Fitting a nanobody to the strands and loops of an amidoligase

The surface this nanobody covers is a patch of beta strands and neighbouring loops on an amidoligase family protein from Ruminococcus bicirculans. It combines a cluster of acidic side chains with histidines, small hydrophobic residues and a loop bearing a tyrosine. All structures and outcomes here were computed, so however believable an effect on binding looks, it has not been measured.

Target sequence: MSSNFDGIKTRKFGIEIEMTGLTRSQAAKAMANVLDGRVEHEGGSYDKYIVTDSKNRKWAIVYDGSINCYNANGDSASKSYSVEMNSPVLEYEDIPLLQEVVRALRRAGGVTGPRYCAGTHIHISADDYTPQQIRNLVNIFASKEDFLWD

Starting nanobody: EVQLVESGGGLVQPGGSLRLSCAASGVTGYIIEMGWFRQAPGKGREFVATHKSLGYGGRTNYADSVKGRFTISRDNAGNSVYLQMNSLRAEDTAVYYCLFLISRDGRVATSREYWGQGTQVTVSS

Modelled complex:
């Protein structure tokens, strides 16, 4: 293969996106529409929702206490509006699907950024990536919708 | 089998300090997050503080009622979590439970909550 981008296409990653502006239930529904998936509310201390996609992979939506919560009107809100989405293990070919999931969350009211203490985290194994491959992965996400990289 | 053992509770006067410890043994998966919850008599279990493992960003989070007074920390191996409680008040009286969120494959979707037996903290003059 002629480039690090070719190498990165066979590597795995996970992504965590924190947001507010919608509830966890609303986020799960919005994701399920895009994923053609089924929603399960497992509950527990993190009020966990699972959306199972068409490849039988599980996306999780949970409470995150670090988020400054706002409702759909932009008013300060309870922690019902604390939303952390955790993807399954993803590969390069999953990036368009991930983008559609993020767009659906944004359309449903999701907001991110420093004022909400809501960011995006990429999970990788150091054993799977060289430093250059890590930089290339970050650059790929940086060239996508602003929402993913805020 | 995962087992969590809390320690460090006790009776203390208002304004005093306590340090809670929780040690996990038998972990065969990935620790995603560690933390402390508490339950006062007649109330539900409430969030106090959490600490994500380093592989998950290492962030800490606190309930508004304890910010500035309590500090969560962990050991370097990530199998123990601590809660330093300063400036204790009567309303901090509760049974404190440690929580480990552990996943066999490292994903939040497959994670399970593991709870300690609880340690009593009583703040009284």
């Amino acid at each position: 293969m002629s480039s690090n981008f070719d190498g990165i296409k066979t590597r795995k990653f996970g992504i965590e996106i924190e947001m507010t502006g919608l509830t966890r239930s609303q986020a799960a529904k919005a994701m399920a529409n895009v994923l053609d998936g089924r929603v399960e509310h497992e509950g527990g201390s993190y009020d966990k929702y699972i959306v199972t996609d068409s490849k039988n992979r599980k996306w999780a939506i949970v409470y995150d206490g670090s988020i400054n919560c706002y409702n759909a009107n932009g008013d300060s809100a309870s922690k019902s509006y604390s939303v952390e989405m955790n993807s399954p293990v993803l590969e390069y070919e999953d990036i368009p699907l991930l983008q559609e999931v993020v767009r659906a969350l944004r359309r449903a009211g999701g907001v991110t950024g420093p004022r909400y203490c809501a960011g995006t985290h990429i999970h990788i194994s150091a054993d799977d990536y060289t430093p250059q491959q890590i930089r290339n992965l970050v650059n790929i996400f940086a060239s996508k919708e602003d929402f993913l990289w805020d | 089998e995962v087992q969590l053992v809390e320690s460090g509770g006790g009776l203390v006067q208002p304004g005093g300090s306590l340090r809670l410890s929780c040690a996990a043994s038998g972990v065969t998966g990935y620790i995603i997050e560690m933390g402390w919850f508490r339950q006062a008599p007649g109330k539900g279990r409430e969030f106090v503080a959490t600490h994500k493992s380093l592989g998950y960003g290492g962030r800490t989070n606190y309930a508004d009622s304890v910010k500035g007074r309590f500090t969560i920390s962990r050991d370097n191996a990530g199998n123990s979590v601590y809660l330093q409680m300063n400036s204790l008040r009567a309303e901090d009286t509760a049974v404190y439970y440690c929580l480990f969120l552990i996943s066999r494959d490292g994903r939040v979707a497959t994670s399970r909550e593991y709870w300690g037996q609880g340690t009593q903290v009583t703040v009284s003059s």

Residues are numbered sequentially along each chain, not by an antibody scheme. Each step made one change to the best design so far and was compared with it.

The first step was Glu33→Ile in the nanobody's CDR1, where the glutamate lay against the target's Tyr46 and hydrogen bonded to it. Predicted binding was about the same, and the change was not kept. Isoleucine still touched Tyr46, and the binder's Thr50 now did too, so the lost hydrogen bond seemed dispensable.

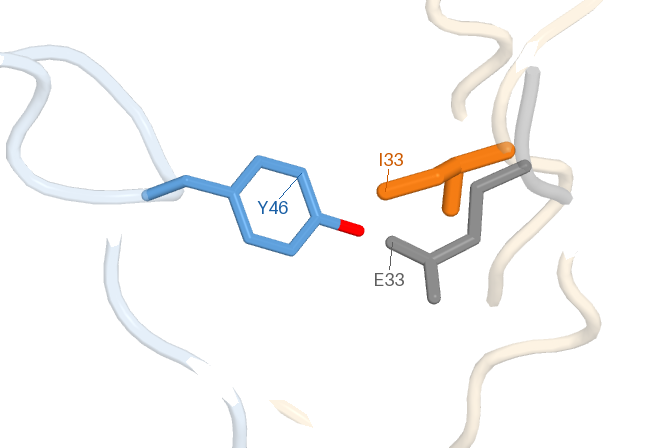
Glu33→Ile beside the target's Tyr46, with the old side chain in gray, the new one in orange and target residues in blue. Dashes in these pictures mark polar contacts in a single prediction; the description keeps to bonds found in a majority of the models.

Ser111→Trp, in CDR3, replaced a serine that hydrogen bonded to the target's Lys48 through both backbone and side chain. The design was predicted to bind about as well, and serine stayed. Tryptophan rested on the target's Tyr46, Lys48 and Val62, but the serine's bonds disappeared, as did a salt bridge from the binder's Arg59 to the target's Glu16. Gains and losses may have cancelled.

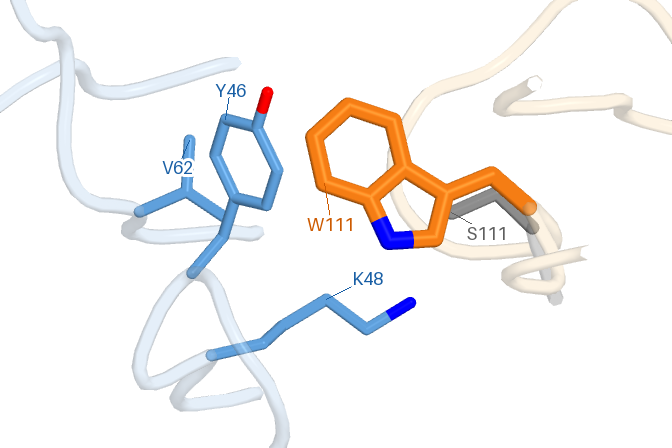
Ser111→Trp with the target's Tyr46, Lys48 and Val62.

Next came Arg107→Lys, at a CDR3 position that leaned on the target's Val89. This left predicted binding essentially unchanged and was set aside. Lysine, also long and positive, made the same contact.

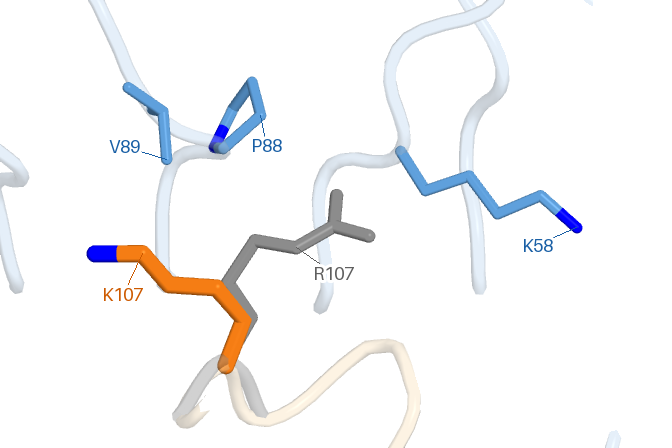
Arg107→Lys with the target's Lys58, Pro88 and Val89.

Glu33→Arg reversed the charge of the binder residue bonded to the target's Tyr46. Predicted binding was stronger, and this became the best design so far. Arginine formed a salt bridge with the target's Glu84. The binder's Thr50 picked up a hydrogen bond to Tyr46, its Lys52 reached the target's Glu18, and its Arg107 bonded to the backbone of the target's Ser87. Since removing the negative charge with isoleucine had done little, the benefit probably came from bringing a positive one to the acidic cluster.

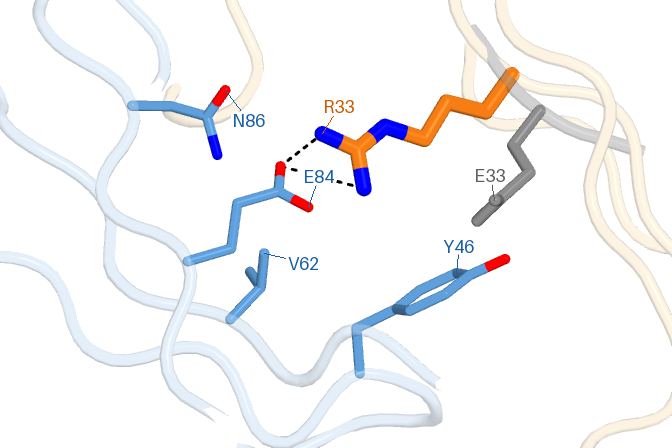
Glu33→Arg with the target's Tyr46, Val62, Glu84 and Asn86.

Ala109→Val enlarged a CDR3 residue that sat against the target's Lys58 and made a backbone hydrogen bond to its Lys48. The variant was predicted to bind far worse and was dropped. No reliable arrangement of the complex emerged, so there were no new contacts to read. Plausibly, the site had little room for more than a methyl group.

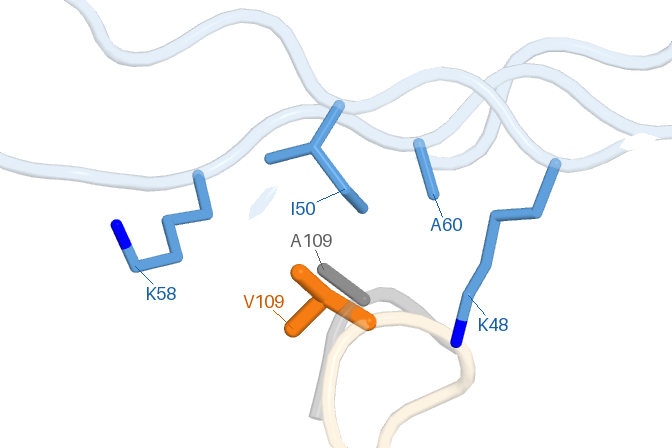
Ala109→Val with the target's Lys48, Ile50, Lys58 and Ala60.

In CDR2, Lys52→Asn altered a lysine that formed salt bridges with the target's Glu16, Glu18, Asp64 and Glu84. Predicted binding weakened, so lysine remained. Asparagine only grazed Glu16. Being shorter and neutral, it presumably could neither reach into the cluster nor balance its charge.

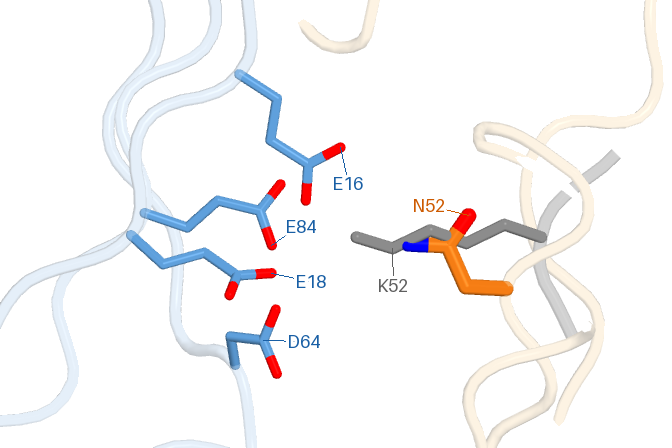
Lys52→Asn with the target's Glu16, Glu18, Asp64 and Glu84.

Arg107→Lys was then tried on the Arg33 design, where the binder's Arg107 touched the target's Pro88 and Val89 and bonded to the Ser87 backbone. There was no appreciable difference in predicted binding, and arginine was retained. Lysine held only the Val89 contact, suggesting that the others counted for little at this stage.

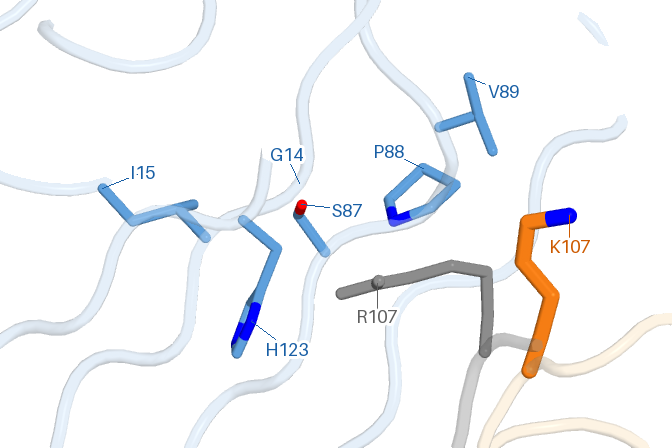
Arg107→Lys with target residues including Ser87, Pro88 and Val89.

Ser111→Arg came at a point when the binder's serine held the target's Lys48 through its backbone alone. Predicted binding was much weaker, and the change was discarded. The complex could not be modelled with confidence. Bulky tryptophan had been tolerated here in the starting design, so repulsion from Lys48 seems a likelier cause than size alone.

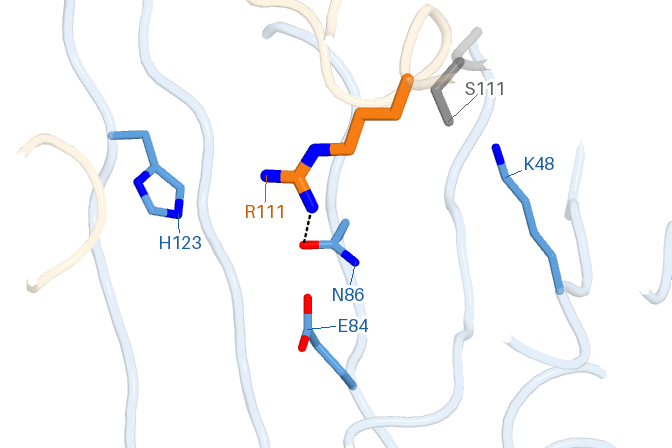
Ser111→Arg with the target's Lys48, Glu84, Asn86 and His123.

Thr50→Asp changed a CDR2 residue that hydrogen bonded to the target's Tyr46. The result was predicted to bind better and was carried forward alongside Arg33. Aspartate kept the bond, and the side chain of the binder's Ser111 regained its bond to the target's Lys48. A carboxylate is a good acceptor for a tyrosine hydroxyl, which may account for the gain, though the contacts alone do not settle it.

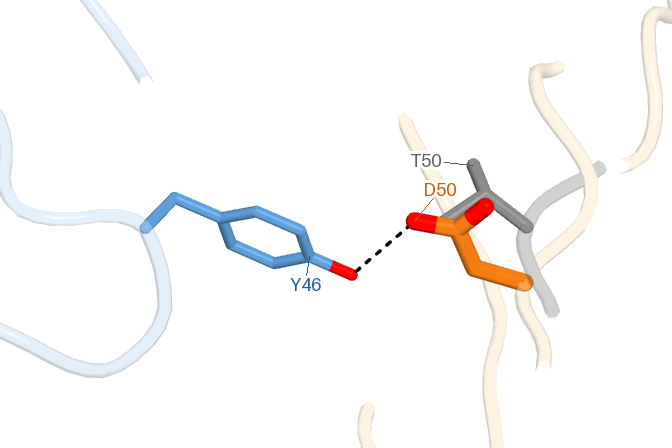
Thr50→Asp beside the target's Tyr46.

Leu101→Ile reshaped a CDR3 side chain lying against the target's Tyr46. Predicted binding held roughly level, and leucine stayed. Isoleucine covered the same tyrosine, so either hydrophobic shape apparently served. Elsewhere, the binder's Arg33 gained a salt bridge to the target's Asp64, while its Arg59 exchanged the Glu16 salt bridge for a hydrogen bond to the target's Ser66.

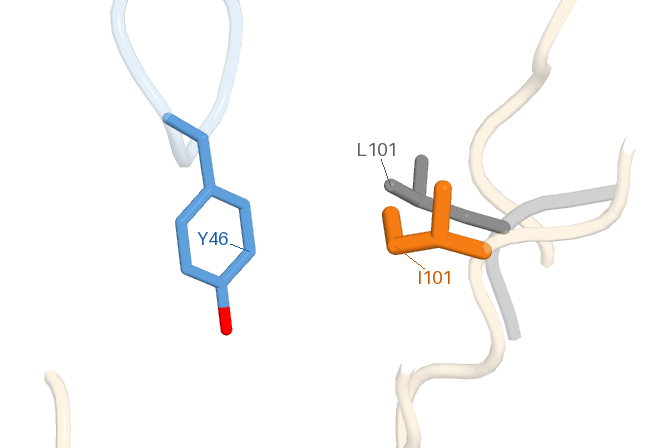
Leu101→Ile beside the target's Tyr46.

Glu113→Trp replaced a CDR3 glutamate that nestled against the target's Ser45, bonding to both its backbone and its side chain. Much weaker binding was predicted, and the change went no further. No trustworthy pose was found. Tryptophan cannot accept hydrogen bonds as a carboxylate does, and its large ring may also have crowded the loop.

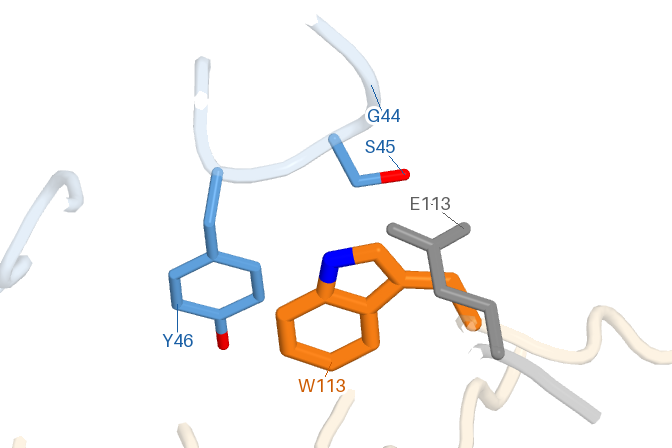
Glu113→Trp with the target's Gly44, Ser45 and Tyr46.

Tyr56→Gly removed a CDR2 ring that rested on the target's His123. Predicted binding grew stronger, making this the best design so far. Glycine had no lasting contact with the target, and backbone bonds from the binder's Gly55 to His123 and from its Ala109 to the target's Lys48 were lost. In CDR3, however, Asp105 met the target's Val89, and Arg107 gained hydrogen bonds to the target's Asn86 and Ile15 backbone. Losing the ring may have let the nanobody settle differently, favoring CDR3.

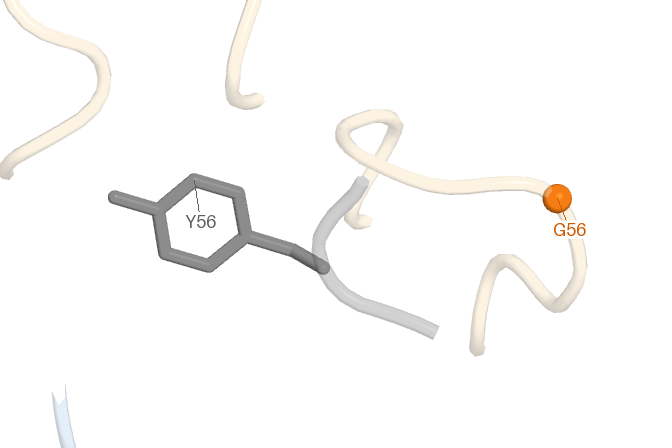
Tyr56→Gly, with the old binder laid onto the new pose and no target residue close enough to be drawn.

Arg33→Met was applied to a binder arginine that now touched the target's Tyr46, bonded to the Tyr63 backbone and paired with Glu84. This design was predicted to bind worse, so arginine stood. Methionine kept only the Tyr46 contact, and the binder's Arg107 and Val108 lost their bonds to the target's Asn86. As with isoleucine, a hydrophobic side chain could cover the tyrosine but apparently could not supply arginine's polar interactions.

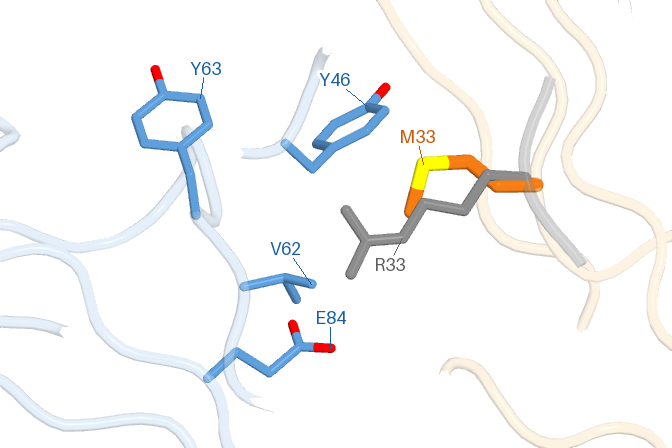
Arg33→Met with the target's Tyr46, Val62, Tyr63 and Glu84.

Ala109→Leu changed a binder alanine whose remaining contact was the target's Lys58. Predicted binding became far weaker, and alanine was kept. Leucine still touched Lys58, but the binder's Asp105 left the target's Val89, and its Arg107 lost hold of the target's Gly14 and Ile15. Together with the valine result, this suggested that extra bulk here pushed CDR3 out of place.

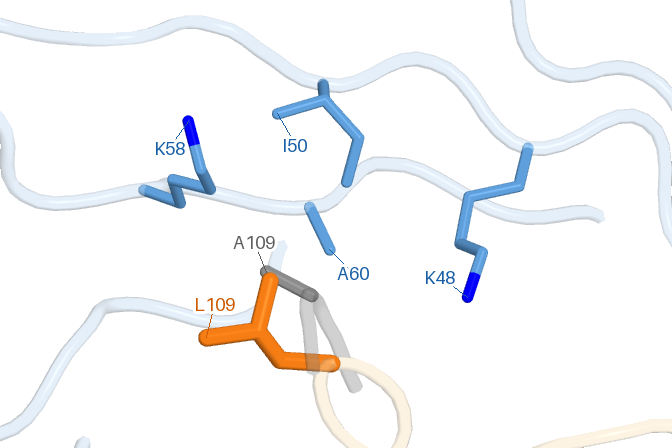
Ala109→Leu with the target's Lys48, Ile50, Lys58 and Ala60.

Arg107→Tyr replaced a binder arginine that by now lay along the target's Gly14, Pro88 and Val89, with hydrogen bonds to Asn86 and the backbones of Ile15 and Ser87. The variant was predicted to bind much worse and was not adopted. Tyrosine touched Pro88 and Val89 but made none of those bonds, and the binder's Val108 lost its backbone bond to Asn86. Lysine had been acceptable in earlier designs, so the site probably suited a flexible, positive side chain more than a rigid ring.

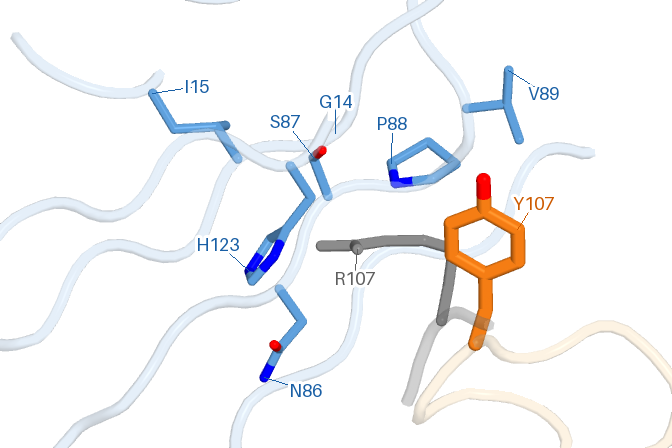
Arg107→Tyr with target residues including Ile15, Asn86, Ser87, Pro88 and Val89.

The best design overall carried Glu33→Arg/Thr50→Asp/Tyr56→Gly. Its interface was modelled with confidence, and it was predicted to bind far better than the starting nanobody.

Final nanobody: EVQLVESGGGLVQPGGSLRLSCAASGVTGYIIRMGWFRQAPGKGREFVADHKSLGGGGRTNYADSVKGRFTISRDNAGNSVYLQMNSLRAEDTAVYYCLFLISRDGRVATSREYWGQGTQVTVSS

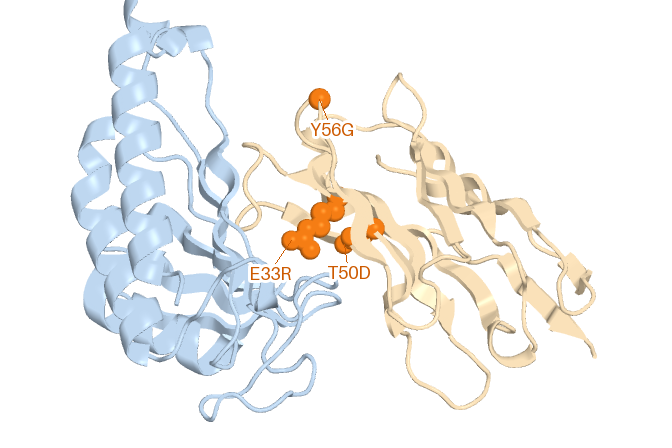
The whole final complex, with the target in pale blue, the binder in pale orange and the side chains that differ from the start as orange spheres.

For this target, the predictions favor long, positive side chains facing its acidic Glu16, Glu18, Asp64 and Glu84. The binder's Lys52 and Arg33 filled that role, joined by an untested Arg59. Around the target's Tyr46, they favor aspartate at binder position 50, with leucine or isoleucine at 101. The target's Ser45 appears to want a hydrogen bond acceptor such as the binder's Glu113.

Along the rest of CDR3, the predictions favor a flexible, positive residue at 107, ideally placed to reach the target's backbone, and a small one at 109. In CDR2 they prefer glycine to tyrosine at 56. They argue against neutral replacements at binder positions 33 and 52, a ring at 107, added bulk at 109, arginine at 111 and tryptophan at 113.